# Nanobody variants against a YgiT-type zinc finger protein

The target is a YgiT-type zinc finger domain-containing protein from Anaerolineales, or possibly one domain of it.

Target sequence: MKCSVCKGTMVQETTTYKTEIDGEEIMIEDVPIWVCEQCDSSFLDDDVIEAIEDMLASLEKGLGGDEPPEEIELD

Starting nanobody sequence: EVQLVESGGGLVQAGGSLRLSCAASGFVSNYINDGWYRQAPGKQRVVVASINSGGFLLYPDSVKGRFTISRDNAKNTVYLQMNSLKPEDTAVYYCAKLSRDYGRTEIHWGQGTQVTVSS

In silico complex, binder last:
């Protein structure tokens, strides 16, 4: 993988992605990230971004709402 | 249709540990992730851990360093190791498996297992 900024070699490392939902800090660990050895440019592959978005979207159904399971729950 | 069965809950003293298991029977089409959620009395259900196909691990700060999610694909089972338990961790814990079917996200919930942490 070559850096689009400086043509240096890109290496894959892991990072912790941090965000905040409803006042709670959420950490996603072991996220692969490409980092340029020369210029400190970094990027996430599109697949990785989509996976993070999918994880965060799934939390919206559990974290911030009263949404029941798919089944109707009767009292 | 996939069915999820939680086990491993119970009563434990503060500072103790529990390991929850979520055994799945059946399969989902377009797997997205597995998660552990909890709901305490009078509160909304919140995430405590999640893991996806790429092995990304999600934790809220409130359980960081104390809870660990893991997966055994050969047994189709997801685990939650809970250490250094506190009374505020008392809740019903649910596992969930998310899948996508033709652009629609589906959530499959287990029945829940009670965890009670006494001081």
């Amino acid at each position: 993988m070559k850096c689009s900024v400086c043509k240096g070699t890109m290496v894959q490392e892991t990072t912790t992605y941090k965000t905040e939902i409803d006042g709670e800090e959420i950490m996603i660990e072991d996220v692969p990230i490409w980092v340029c050895e020369q210029c400190d440019s970094s990027f996430l592959d599109d697949d990785v971004i989509e996976a993070i978005e999918d994880m965060l979207a799934s939390l919206e159904k559990g974290l911030g709402g009263d949404e029941p399971p798919e089944e109707i729950e009767l009292d | 249709e996939v069915q999820l069965v939680e086990s491993g809950g119970g009563l434990v003293q503060a500072g103790g540990s529990l390991r929850l298991s979520c055994a799945a029977s059946g399969f989902v089409s377009n797997y997205i992730n597995d998660g552990w959620y909890r709901q305490a009395p009078g509160k909304q259900r919140v995430v405590v851990a999640s893991i996806n196909s790429g092995g990304f691990l999600l934790y809220p700060d409130s359980v960081k360093g104390r809870f660990t999610i893991s997966r055994d694909n050969a047994k189709n089972t997801v685990y939650l190791q809970m250490n250094s338990l506190k009374p505020e961790d008392t809740a019903v814990y649910y596992c969930a498996k998310l899948s996508r079917d033709y652009g629609r996200t589906e959530i499959h919930w287990g029945q829940g297992t009670q965890v009670t942490v006494s001081s």

Nothing here rests on measurement: all structures and outcomes are computed predictions.

## Step 1: L58I

Due to L58I in CDR2, the predicted interaction is undermined, and the starting design remains the template. Binder L58 sits against target strand residues I26 and I28 and helix residues M55 and L59. With isoleucine, the binder cannot be placed reliably. Both side chains are hydrophobic and equal in size, so the likely difficulty is shape: isoleucine branches closer to the backbone.

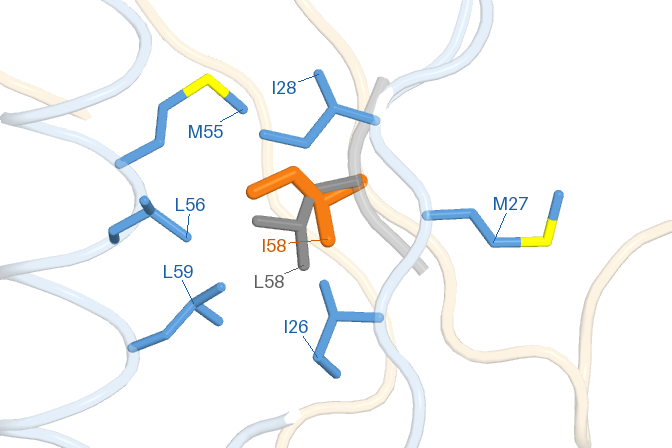
L58I beside target I26, M27, I28, M55, L56 and L59, with the old side chain gray, the new one orange and target residues blue. Dashes in these pictures mark polar contacts in a single prediction; the text counts only contacts that most of the models share.

## Step 2: E106R

With E106R in CDR3, the modelled complex seems about as tightly bound, and the template is unchanged. Binder E106 has no lasting contact, and arginine only grazes target E71 and I72, apparently too little for the charge reversal to matter. Elsewhere, binder Y37 shifts from target G62 to L63, and binder I107 leaves target K61.

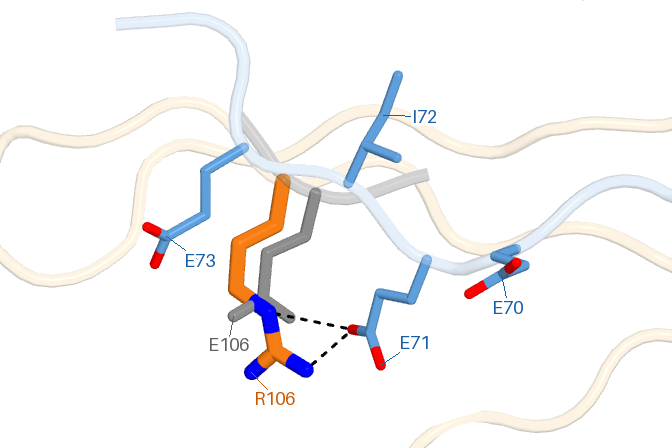
E106R with target E70, E71, I72 and E73.

## Step 3: R100Y

With R100Y in CDR3, the predicted affinity stays about where it was, and the mutation is not kept. Binder R100 forms a salt bridge with D54 on the target helix, whereas tyrosine finds no regular partner. The bridge appears dispensable, as ion pairs exposed to water often are.

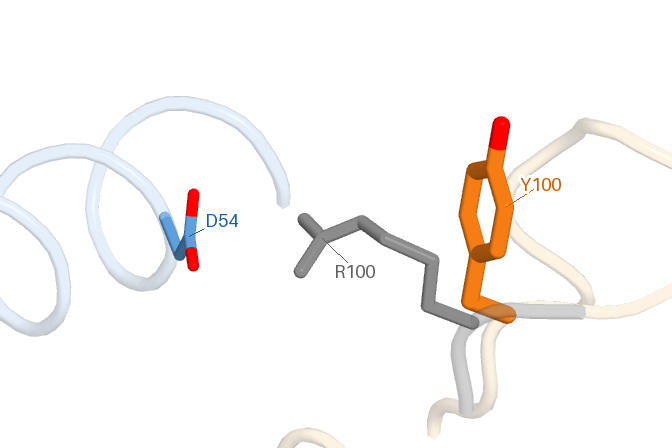
R100Y with target D54.

## Step 4: I32L

With I32L in CDR1, predicted binding goes up, and this variant becomes the template. Binder I32 rests against target D54, while leucine makes no consistent contact in this model. The contacts do not explain the gain.

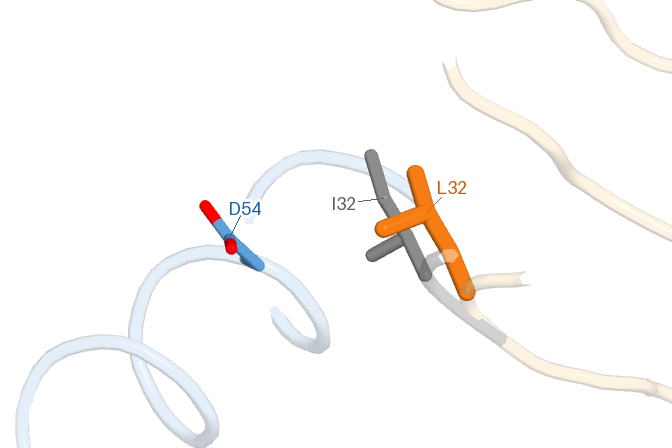
I32L with target D54.

## Step 5: N33A

Due to N33A in CDR1, the computed interaction is weakened, so the template keeps N33. The binder's asparagine forms a hydrogen bond with S58 on the target helix. Alanine has no polar side-chain group and loses touch with the target, which suggests that this bond contributes to binding.

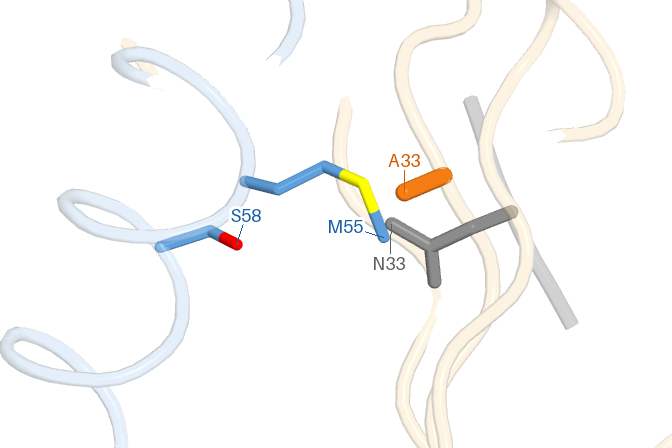
N33A with target M55 and S58.

## Step 6: F56T/L57I

With F56T/L57I in CDR2, the complex is predicted to be about as tightly bound, and neither mutation is carried forward. Binder F56 covers a broad hydrophobic patch of target I28, P32, V48, A51, I52 and M55. The smaller threonine retains only M55 but adds a hydrogen bond to the backbone of target D30. Binder I57 preserves the main-chain hydrogen bond to target E29. The new polar bond may offset the lost packing, although F56T is not tested alone.

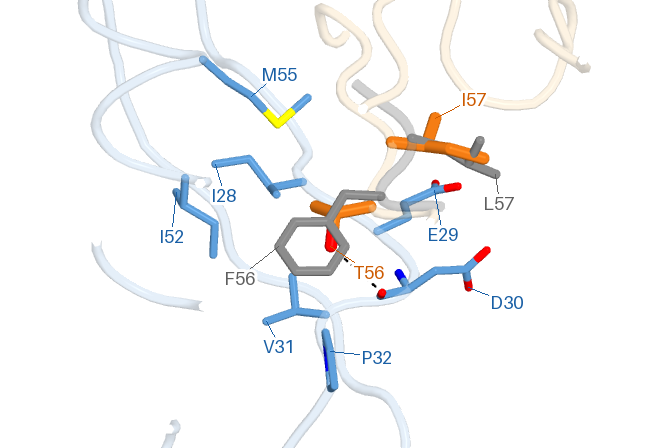
F56T/L57I with target I28, E29, D30, V31, P32, I52 and M55.

## Step 7: N52Y/F56Y

With N52Y/F56Y in CDR2, the predicted affinity falls sharply, and the template stands. Binder N52 and F56 both lean on target M55, and the double mutant has no dependable docking position. A bulky ring at 52 may crowd the target helix, or the added hydroxyl at 56 may be poorly suited to the hydrophobic patch. The two effects cannot be separated.

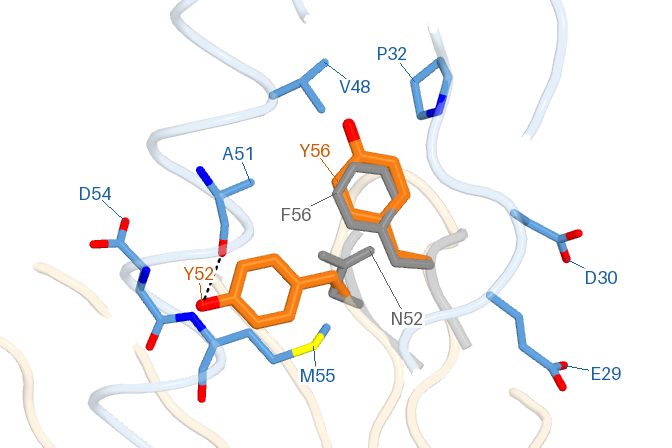
N52Y/F56Y with target E29, D30, P32, V48, A51, D54 and M55.

## Step 8: L57I

For L57I alone, predicted binding goes far down, and the mutation is dropped. Binder L57 pairs its backbone with that of E29 on the target strand, but the variant yields no trustworthy model of the complex. The same isoleucine is tolerated beside T56 in step 6, so its cost seems to depend on its neighbour, for reasons the contacts do not show.

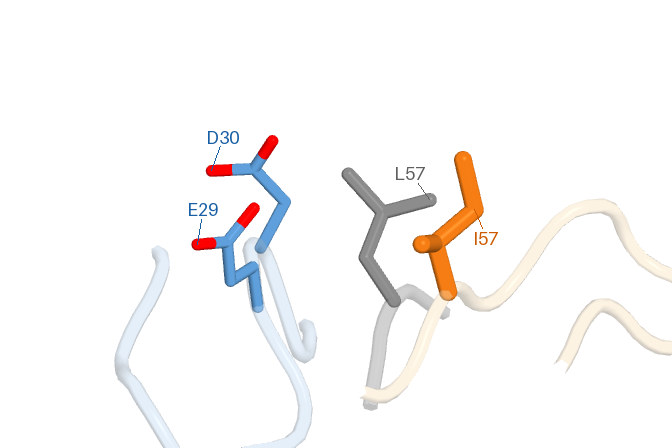
L57I with target E29 and D30.

## Step 9: L57K

Due to L57K, the predicted interaction is reinforced, and the template now carries I32L/L57K. Lysine keeps the backbone bond to target E29 and adds a salt bridge to target D30. A long, positive side chain plausibly suits this acidic stretch better than leucine does. Binder L32 also comes to rest on target D54, and binder T105 on target S58.

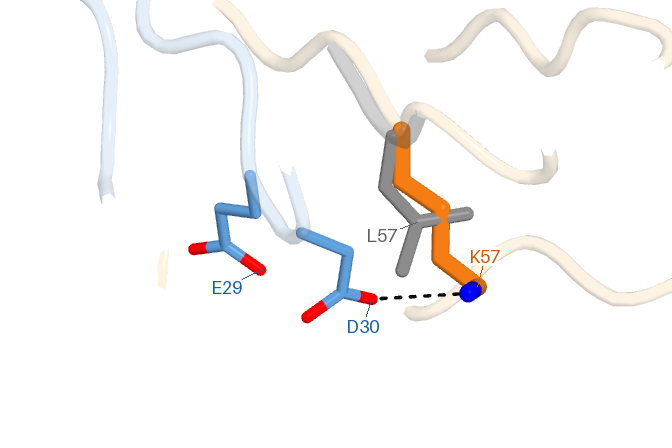
L57K with target E29 and D30.

## Step 10: L32P

With L32P in CDR1, the modelled complex seems much more loosely bound, and L32 is retained. Proline gives up leucine's contact with target D54, and the losses spread: binder N33 loses its hydrogen bond to target S58, binder F56 its contact with target V31, and binder K57 its bridge to target D30. Proline restricts the backbone and lacks an amide hydrogen, so it may reshape the loop and shift how the binder sits.

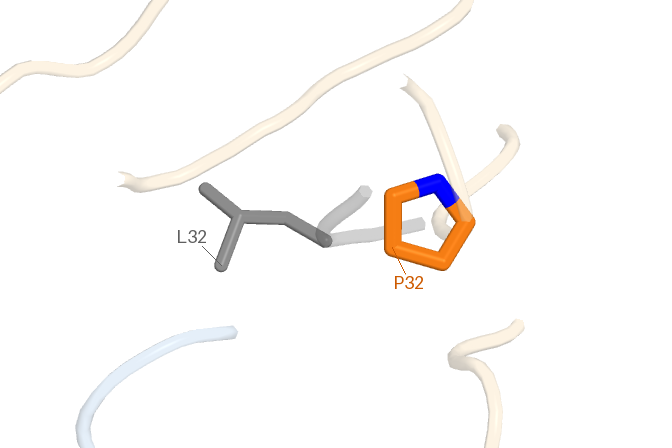
L32P, with the old binder laid onto the new pose and no target residue near enough to draw.

## Step 11: K57L/T105S

With K57L/T105S, the computed affinity falls, and the template is unchanged. Leucine at binder 57 keeps the backbone bond to target E29 but cannot form the bridge to D30. In CDR3, serine lacks threonine's methyl group and no longer lies against target S58 and K61. Binder L32 also leaves target D54. Undoing step 9 could account for the decline, leaving the role of T105S uncertain.

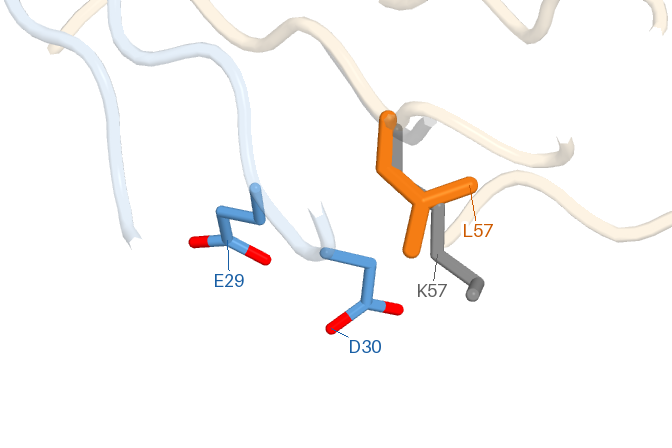
K57L with target E29 and D30.

## Step 12: D101R/T105D

For D101R/T105D in CDR3, predicted binding roughly stays put, and the pair is not adopted. Binder position 101 has no stable contact with either charge. At binder 105, aspartate stays against target K61, without a salt bridge, and loses target S58. Binder L32 again leaves target D54. Neither lost contact appears essential.

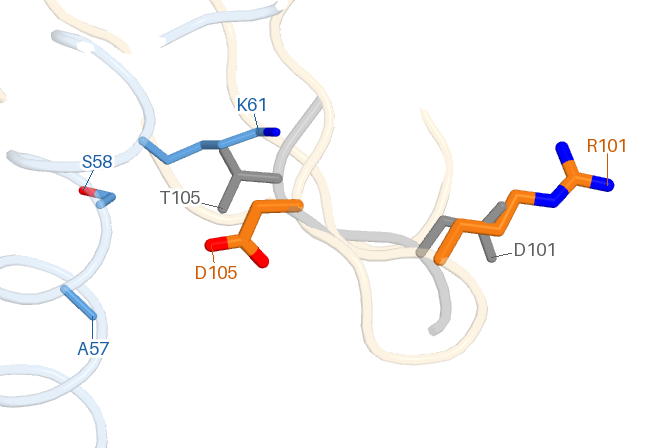
D101R/T105D with target A57, S58 and K61.

## Step 13: K57I/R100A

Due to K57I/R100A, the modelled interaction is severely undermined, and the template stands. Binder K57 engages target E29 and D30, whereas binder R100 only brushes target D54 and A57. The variant has no convincing bound arrangement. K57I is the likelier cause, since isoleucine beside F56 also fares badly in step 8 and R100 is replaceable in step 3, but R100A may contribute.

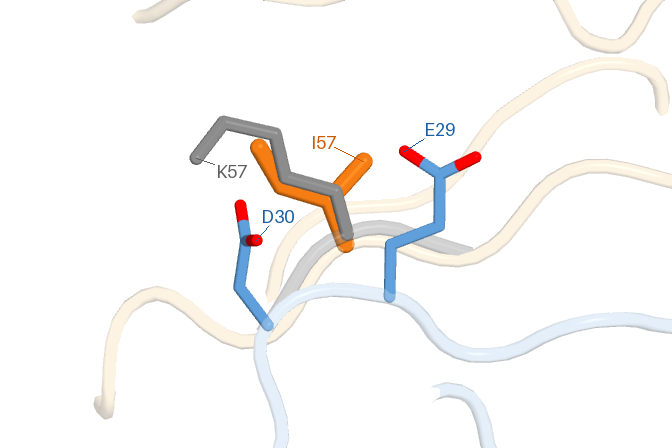
K57I with target E29 and D30.

## Step 14: N33D

With N33D in CDR1, the predicted complex seems about as tightly bound, and the template keeps N33. Aspartate resembles asparagine in size and preserves the hydrogen bond to target S58, which may be why it is tolerated where alanine is not. Binder Y37 and L98 gain contacts with target L63 and K61, respectively. Meanwhile, binder V46 and F56 part from target L63 and V31, and binder K57 loses its bridge to target D30. These shifts may balance out.

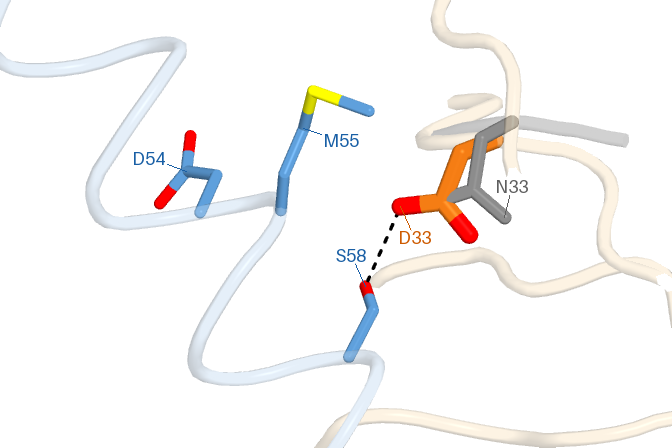
N33D with target D54, M55 and S58.

## Step 15: L58I

With L58I, now on the I32L/L57K template, the predicted affinity falls steeply, and leucine stays. As in step 1, the binder's fit against target I26, I28, M55 and L59 gives way to an uncertain placement. A loss on both backgrounds supports the idea that this site selects for shape as well as hydrophobicity.

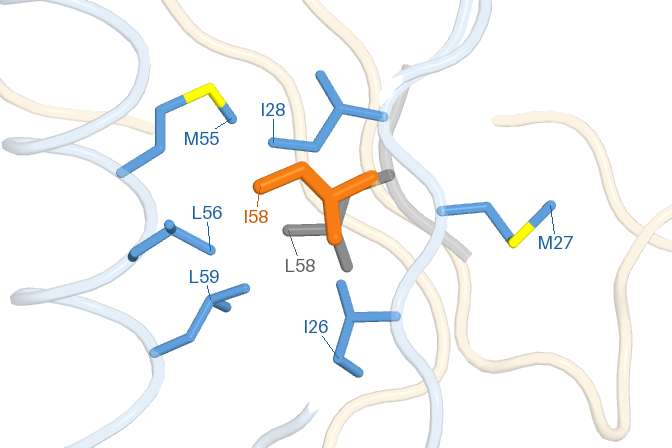
L58I with target I26, M27, I28, M55, L56 and L59.

## Step 16: N33Q/L58K

For N33Q/L58K, predicted binding drops a long way, and neither mutation is kept. No reliable complex emerges. Lysine would bring a charge among target I26, I28, M55 and L59, where burial is expected to be costly. Glutamine, one carbon longer than asparagine, may misalign the hydrogen bond to target S58. The sensitivity of binder position 58 points to L58K, though this step does not isolate it.

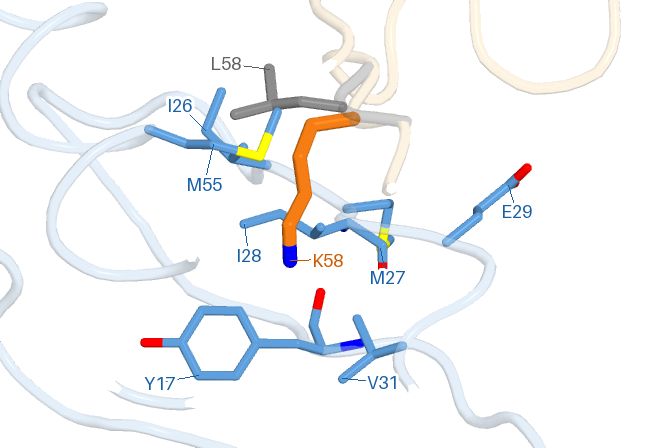
L58K, with the variant laid onto the earlier design's pose, beside target Y17, I26, M27, I28, E29, V31 and M55.

## Step 17: L98S/I107T

Due to L98S/I107T in CDR3, the predicted interaction is strengthened, and both mutations enter the template. Binder L98 lies against target S58 and binder I107 against target K61, but their smaller, polar replacements hold no steady contact. Target L63 exchanges binder V46 for V47, and binder L32 leaves target D54. The contacts offer no clear explanation. Less hydrophobic bulk beside polar target residues may let the binder settle better, but neither mutation can be credited alone.

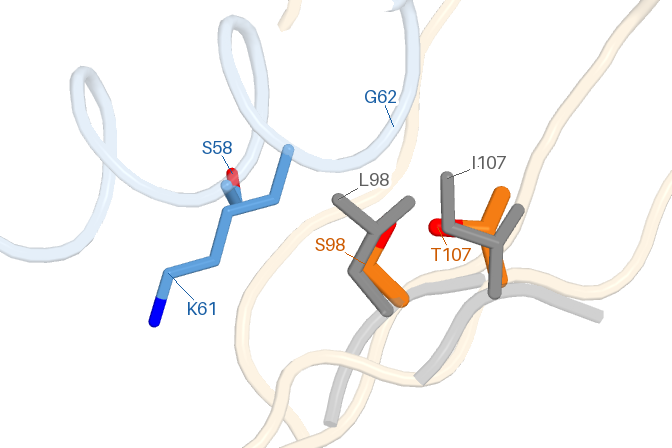
L98S/I107T with target S58, K61 and G62.

## Final design

The best design carries I32L/L57K/L98S/I107T. It is predicted to bind far better than the start, and its interface is modelled with confidence.

Final sequence: EVQLVESGGGLVQAGGSLRLSCAASGFVSNYLNDGWYRQAPGKQRVVVASINSGGFKLYPDSVKGRFTISRDNAKNTVYLQMNSLKPEDTAVYYCAKSSRDYGRTETHWGQGTQVTVSS

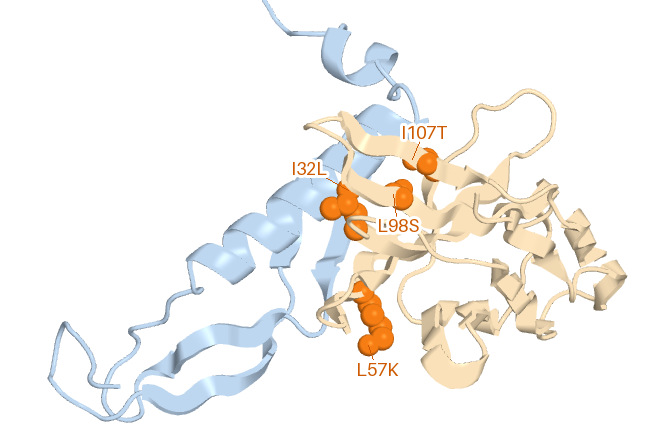
The whole final complex, with the target pale blue, the binder pale orange and side chains that differ from the start as orange spheres.

## What this target wants from a binder

The predictions favor an interface built on CDR2 and the adjoining framework, where binder K57, Y59 and D61 pair through their backbones with target E29, M27 and E25. Lysine is the preferred residue tried at binder 57, where it reaches target D30. Leucine is favored at 58, in the hydrophobic site between the target's strand and helix. Binder F56 and N52 cover the neighbouring surface, although T56 is tolerated together with I57.

In CDR1, the predictions favor leucine at 32 and a short hydrogen-bonding side chain, asparagine or aspartate, at 33. In CDR3, they favor the small polar pair S98 and T107, while the charge changes R100Y, E106R and D101R/T105D make little difference.

They argue against giving the binder proline at 32, alanine at 33, tyrosines at both 52 and 56, isoleucine at 57 beside F56, and isoleucine or probably lysine at 58.